The target, an ABM domain-containing protein from Hymenobacter: MPTSDKVAERHLLVTVQSQPAHRARVQEILLELVGLVRAEPGCIYYNIFQQAEAPDTFLIAAAWLDDEAIAAHPTPPQSRLVEQLLPLLTAPMQVLPIRRVSENPA

The starting design, an 84-residue minibinder: SEAYASALRKLLIRAAHLLFMSLFKPANTGRARRHKDRVIARTESLINKIFALHQRVRNGEPITQQEIDDLAQELEELEAAAAQ

This is the structural model for those sequences.
Amino acid sequence: MPTSDKVAERHLLVTVQSQPAHRARVQEILLELVGLVRAEPGCIYYNIFQQAEAPDTFLIAAAWLDDEAIAAHPTPPQSRLVEQLLPLLTAPMQVLPIRRVSENPA
Amino acid sequence: SEAYASALRKLLIRAAHLLFMSLFKPANTGRARRHKDRVIARTESLINKIFALHQRVRNGEPITQQEIDDLAQELEELEAAAAQ
């Protein structure tokens, strides 16, 4: 079994800021993306969070196995969903690359 | 117009893709890192401009094809810079 190479992994956080009137639609689109992104062979995880005290703000936490896996993202169906998402936001999505410093659970 | 809004959304997707790929591009020298940081900062600035212009269209404000063309040209230049 190949173990995931911690150094090769590409992790990110994305902030998605919805217009108040469109929060439900933004959530729907993000949930559709979950299904598509998790189906990518190199996706480690792709999770959507809603900020507890600011419900119009969503966070995406995601990771891919390596540079090749993340370079294949996004696919054309995912890009079409992002195109629908963009006019519903108050600001462009903010992407923060991060690194895993902890070990995976045993 | 809807045609202008659609064009701007397509530019925004291209710019977002460029930013995404640039964030994860390896940069192992100070020179490569400074180049990468410059491309990232310029792409972020461009994304903000495209987003703002798109919002003007959504608000019913007039825009021109020249404004779209200028942003598209800037994106093309950044895509070329990122490929170096």
């Amino acid at each position: 079994m190949p173990t995931s190479d911690k150094v090769a992994e590409r992790h990110l956080l994305v902030t998605v800021q919805s217009q108040p009137a469109h929060r439900a639609r933004v959530q729907e689109i993000l949930l559709e993306l979950v299904g598509l992104v998790r189906a990518e062979p190199g996706c480690i995880y792709y999770n959507i969070f809603q900020q507890a005290e600011a419900p119009d703000t969503f966070l995406i936490a995601a990771a891919w196995l390596d540079d090749e896996a993340i370079a294949a993202h996004p696919t054309p169906p995912q890009s079409r969903l992002v195109e629908q998402l963009l006019p519903l936001l108050t600001a462009p999505m903010q992407v923060l690359p991060i690194r895993r410093v902890s070990e995976n659970p045993a | 117009s809807e045609a202008y809004a659609s064009a701007l959304r397509k530019l925004l997707i291209r710019a977002a893709h460029l930013l995404f790929m640039s964030l994860f591009k390896p940069a192992n020298t100070g020179r490569a890192r400074r180049h990468k940081d410059r491309v990232i900062a310029r792409t972020e600035s461009l994304i903000n401009k495209i987003f703002a212009l798109h919002q003007r269209v959504r608000n019913g404000e007039p825009i021109t094809q020249q404004e779209i063309d200028d942003l598209a040209q800037e994106l093309e230049e950044l895509e070329a810079a990122a490929a170096q």

The site combined helices, strands and loops. The binder's first helix reached from target Glu83 and Leu86 to a largely nonpolar patch around target Leu12, Ile70, Val95 and Pro97. Its second helix lay against target Pro87 and the loop that follows. All structures and binding effects described here came from computational prediction, and none was measured.

The first variant, R58L in the binder's second helix, improved predicted binding over the starting design. Arg58 had only grazed target Pro87, whereas leucine packed against it, and binder Phe51 gained a contact with target Leu89. A nonpolar side chain probably suited the proline ring better than a long, charged one. This variant became the current lead.

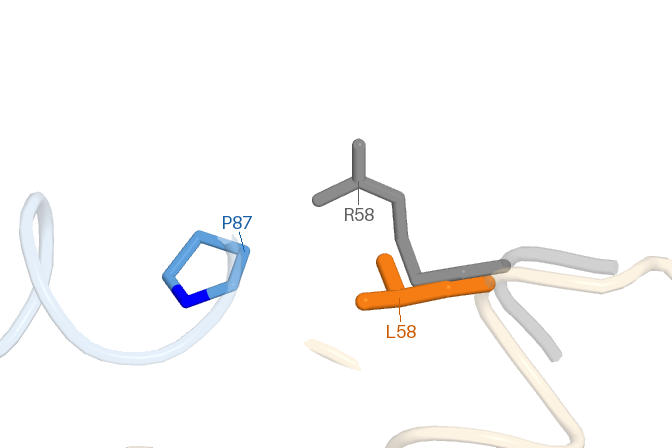
R58L beside target Pro87, with the old side chain in gray, the new one in orange and the target in blue. Each close-up shows one of several predicted models, with close polar atoms joined by dashes; the text counts only contacts that most of the models share.

F51H, in the same helix, was predicted to be very harmful. Phe51 had covered the target loop from Leu89 to Pro92, but histidine held only Ala91 and Pro92, and binder Arg9 lost its contact with target Leu86. The smaller, more polar ring seemed a poor cover for this loop.

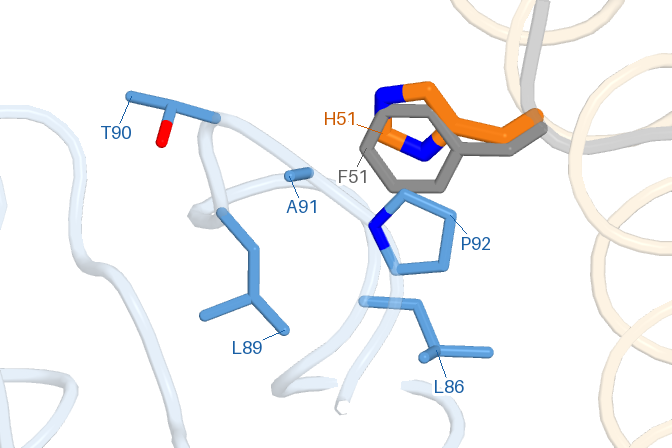
F51H with target Leu86 and the loop from Leu89 to Pro92.

With F51L, predicted binding was greatly reduced. Leucine offered nonpolar bulk without the flat ring that had rested on the loop. The binder could not be placed reliably on the target, so no new contacts could be assigned.

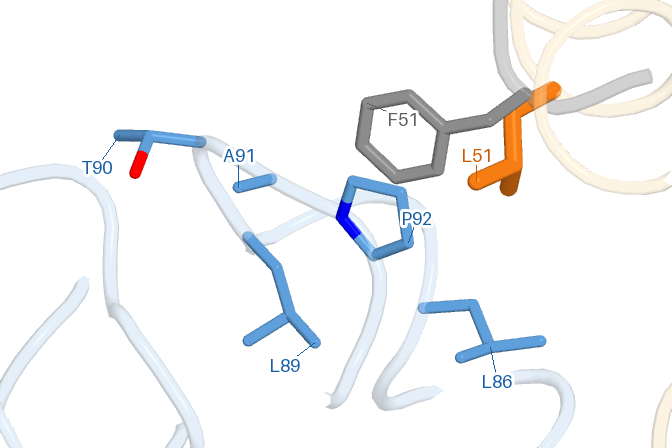
F51L with target Leu86, Leu89, Thr90, Ala91 and Pro92.

H17V, in the first helix, left predicted binding essentially unchanged. Histidine had brushed target Ala71, His73 and Pro74, while valine settled against Pro74. The exchange brought no evident advantage, and the current lead kept His17.

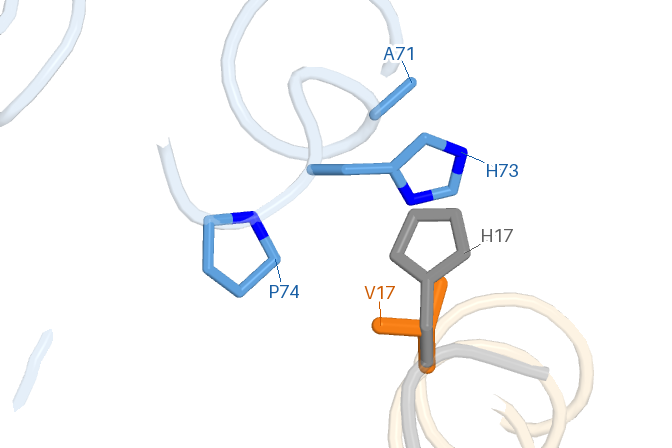
H17V near target Ala71, His73 and Pro74.

One turn along, M21L was predicted to be harmless. Methionine had rested on target Ala71, and leucine found no lasting partner, which suggested that this contact contributed little. Met21 was retained.

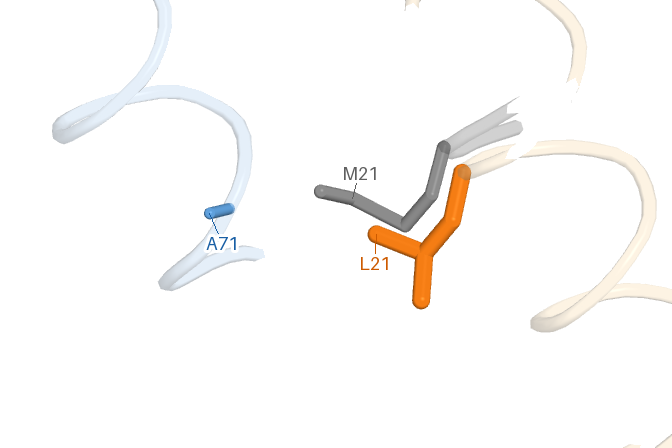
M21L beside target Ala71.

L12Y, in the binder's first helix, was predicted to be helpful. Tyrosine preserved leucine's packing against target Leu86, extended to Pro92 and formed a hydrogen bond with the Met93 backbone. Its long ring and polar tip apparently bridged the target's helix and loop, outweighing a lost contact between binder Arg9 and target Pro87. The mutation joined R58L in the current lead.

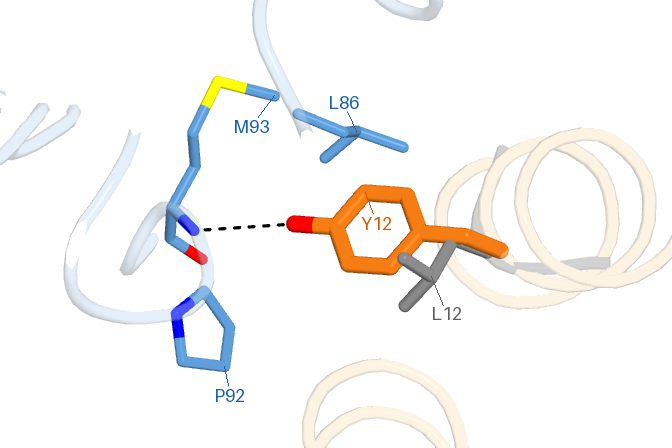
L12Y with target Leu86, Pro92 and Met93.

F51L, now made alongside Tyr12, again sharply reduced predicted binding. Leucine touched only Pro92 of the target loop, and binder Tyr12 lost both its packing there and its hydrogen bond to target Met93. Phe51 may therefore have helped to position the tyrosine as well as covering the loop.

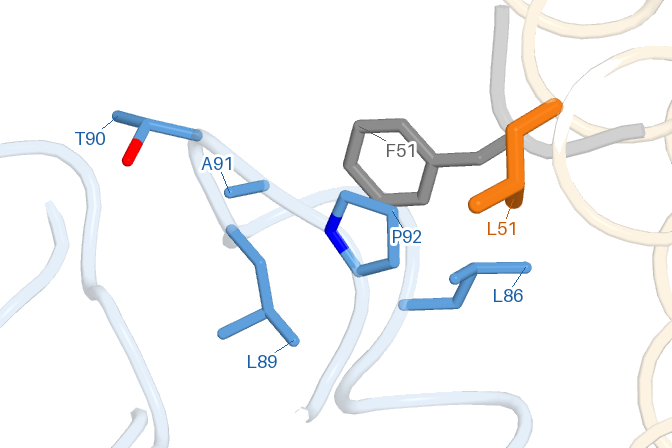
F51L in the Tyr12 background, with target Leu86 and Leu89 through Pro92.

Predicted binding also fell steeply with F51M. Methionine still reached target Leu89, Ala91 and Pro92, giving up only Thr90. That difference hardly explained so large an effect, although a flexible chain may pack less effectively than a rigid ring.

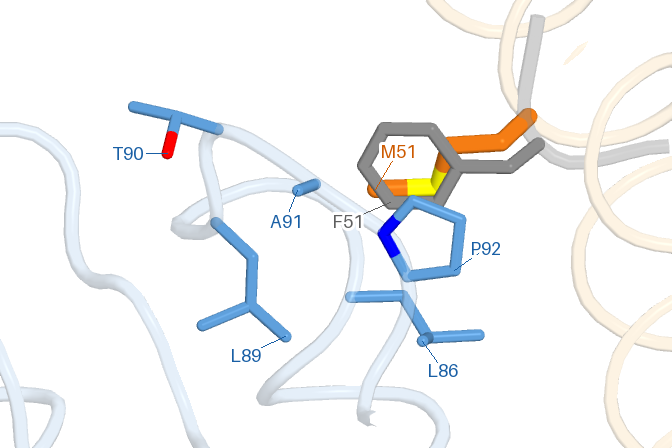
F51M against the target loop from Leu89 to Pro92.

Y12R was predicted to be strongly harmful. It put a flexible, charged side chain where tyrosine had packed against target Leu86 and Pro92 and bonded to the Met93 backbone. Charge plausibly suited these nonpolar surroundings poorly, but the modelled complex was too uncertain to show what arginine did.

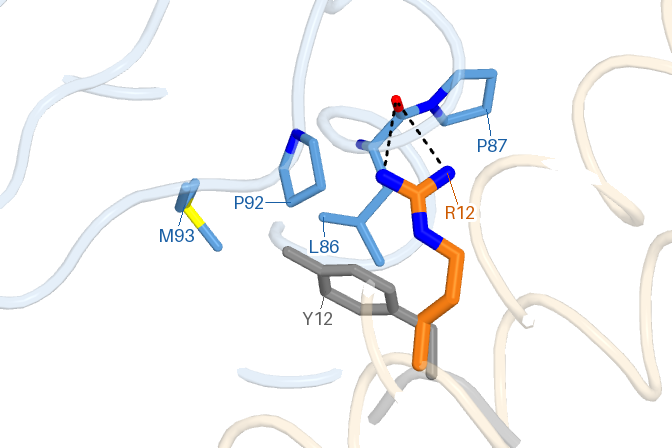
Y12R with target Leu86, Pro87, Pro92 and Met93.

F51Y reduced predicted binding, though less severely than the other replacements for Phe51. The ring still lay on target Thr90, Ala91 and Pro92, and tyrosine formed hydrogen bonds to the backbone of Leu89 and Ala91, but packing against Leu89 disappeared. The new bonds may not have repaid the cost of removing water from the hydroxyl. Phe51 stayed.

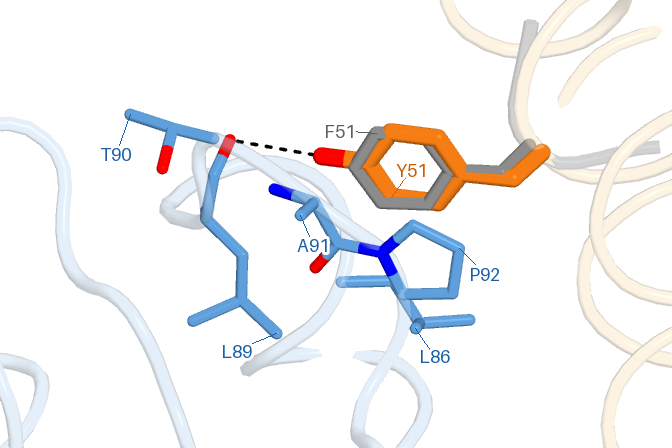
F51Y with target Leu89, Thr90, Ala91 and Pro92.

N48D, in the second helix, was neutral for predicted binding and was not kept. Asparagine and aspartate both merely skimmed target Pro92, so the added charge probably remained in solvent at the rim of the interface.

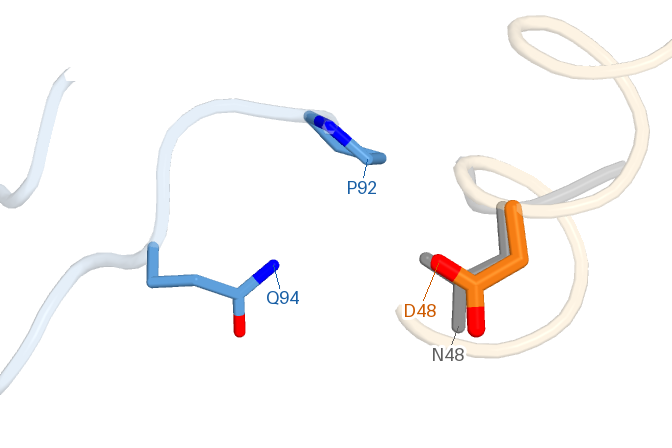
N48D near target Pro92 and Gln94.

F20M, in the first helix, improved predicted binding. Methionine kept phenylalanine's packing against target Leu12 and Ile70 but gave up His73. Elsewhere, binder Arg9 gained a salt bridge to target Glu83, while binder Tyr12 and Ile13 gained packing against target Met93 and Ser79, respectively. Removing the bulky ring may have let the whole helix seat more comfortably. The current lead now carried R58L, L12Y and F20M.

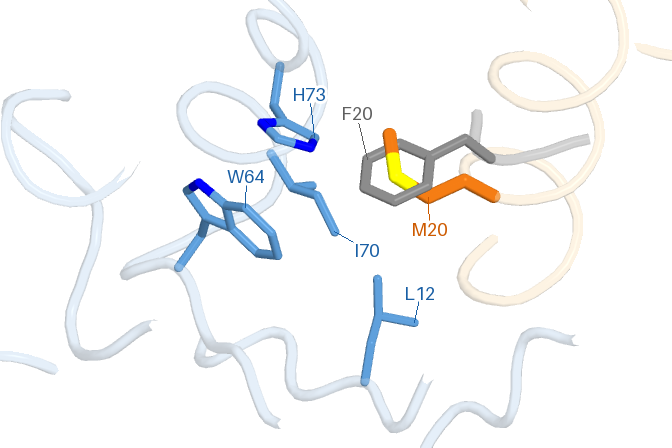
F20M among target Leu12, Trp64, Ile70 and His73.

Predicted binding was about the same after K10I, earlier in that helix. Lysine's salt bridge to target Glu83 gave way to a glancing contact, a loss perhaps tolerated because binder Arg9 also paired with that glutamate in the current lead. Lys10 remained.

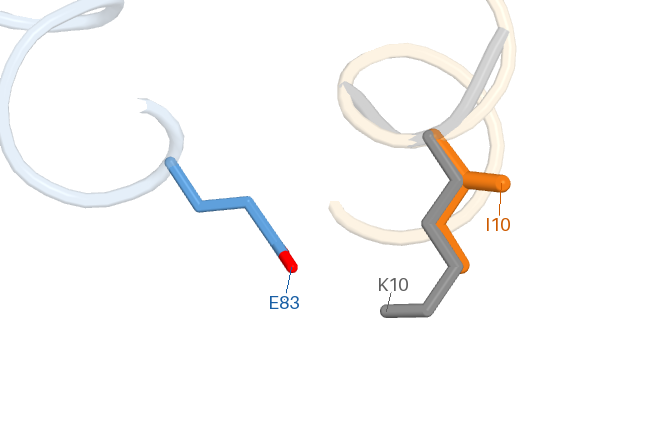
K10I beside target Glu83.

M20V was predicted to be harmless. Valine met target Leu12 and Ile70 as methionine had, although binder His17 lost a hydrogen bond to the backbone of target His73. The earlier gain thus seemed to owe more to removing phenylalanine than to any special property of methionine, which stayed in the current lead.

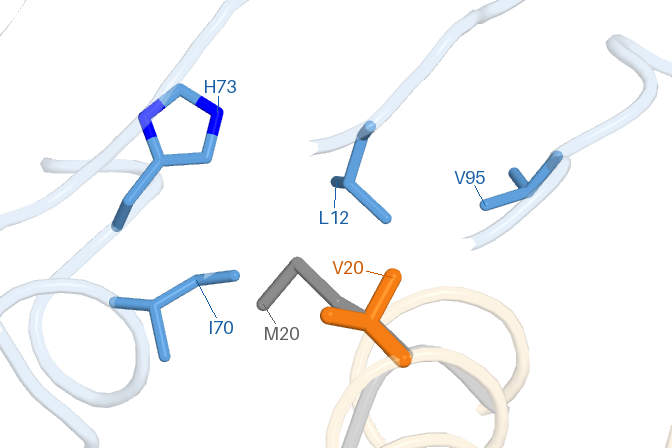
M20V with target Leu12, Ile70, His73 and Val95.

N48Q made no appreciable difference to predicted binding. The longer glutamine packed against target Pro92, which asparagine had scarcely reached, but the closer contact apparently added little. It was not carried forward.

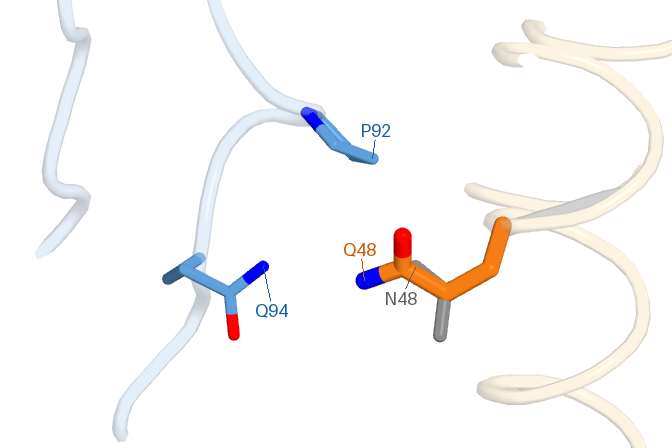
N48Q near target Pro92 and Gln94.

With M20Q, predicted binding was likewise about unchanged. Glutamine lost the packing against target Leu12, kept Ile70 and formed hydrogen bonds to the backbone of Ile70 and His73, while binder Met21 gained contact with target Ile70. These gains may have offset the lost nonpolar contact. Met20 was kept.

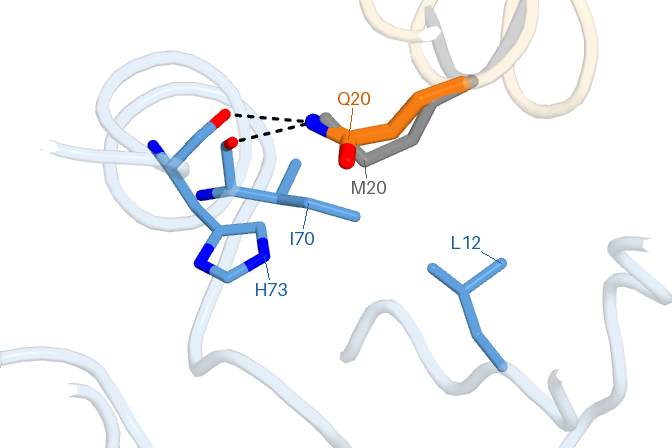
M20Q with target Leu12, Ile70 and His73.

I13L, in the first helix, was predicted to be neutral and was not adopted. Both isomers lay against target Ser79, Val82 and Glu83, suggesting that this helical surface was indifferent to where the side chain branched.

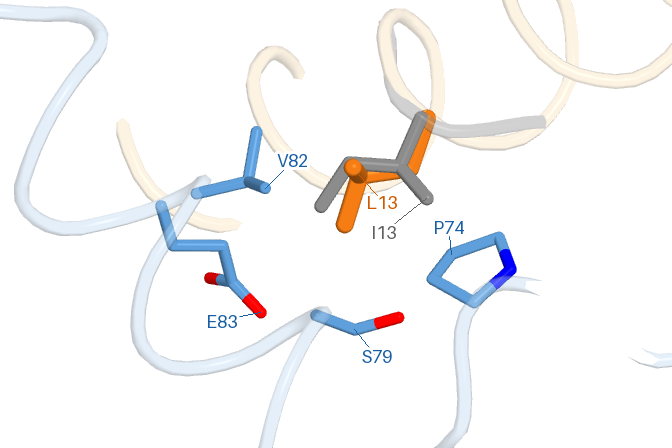
I13L with target Pro74, Ser79, Val82 and Glu83.

The best design overall combined R58L, L12Y and F20M. Its predicted binding was greatly improved over the start, and its interface was modelled with confidence.

Its sequence: SEAYASALRKLYIRAAHLLMMSLFKPANTGRARRHKDRVIARTESLINKIFALHQRVLNGEPITQQEIDDLAQELEELEAAAAQ

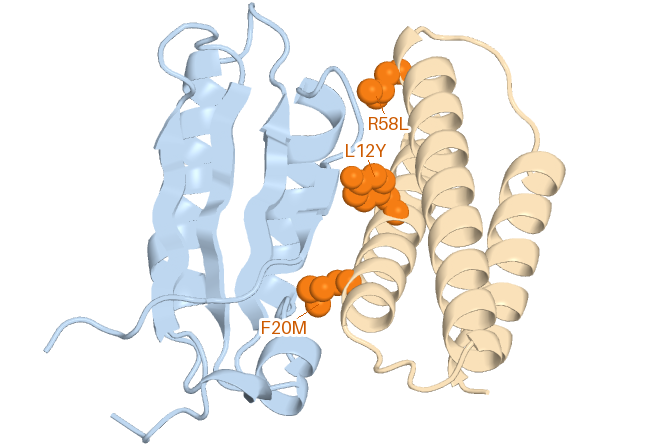
The final complex, with the target in pale blue, the binder in pale orange and the side chains from L12Y, F20M and R58L as orange spheres.

For this target, the predictions favored aromatic side chains against the loop from Leu89 to Met93. Binder position 51 called for phenylalanine, with tyrosine harmful and histidine, leucine and methionine much more so. At binder position 12, tyrosine, which combined packing with a backbone hydrogen bond, was preferred to leucine, and arginine was strongly disfavored. Leucine was preferred to arginine at position 58, opposite target Pro87. At position 20, near target Ile70, methionine, valine and glutamine served about equally, and phenylalanine was the residue to avoid.

Binder positions 10, 13, 17, 21 and 48 tolerated the mutations tried. Binder Arg9, Leu23, Phe24, Ile47 and His54 completed the modelled interface but were never varied, so their requirements remained open. Overall, the predictions favored a binder that kept Phe51 and Tyr12 on the target loop, supported by a nonpolar residue at position 58 and a side chain less bulky than phenylalanine at position 20.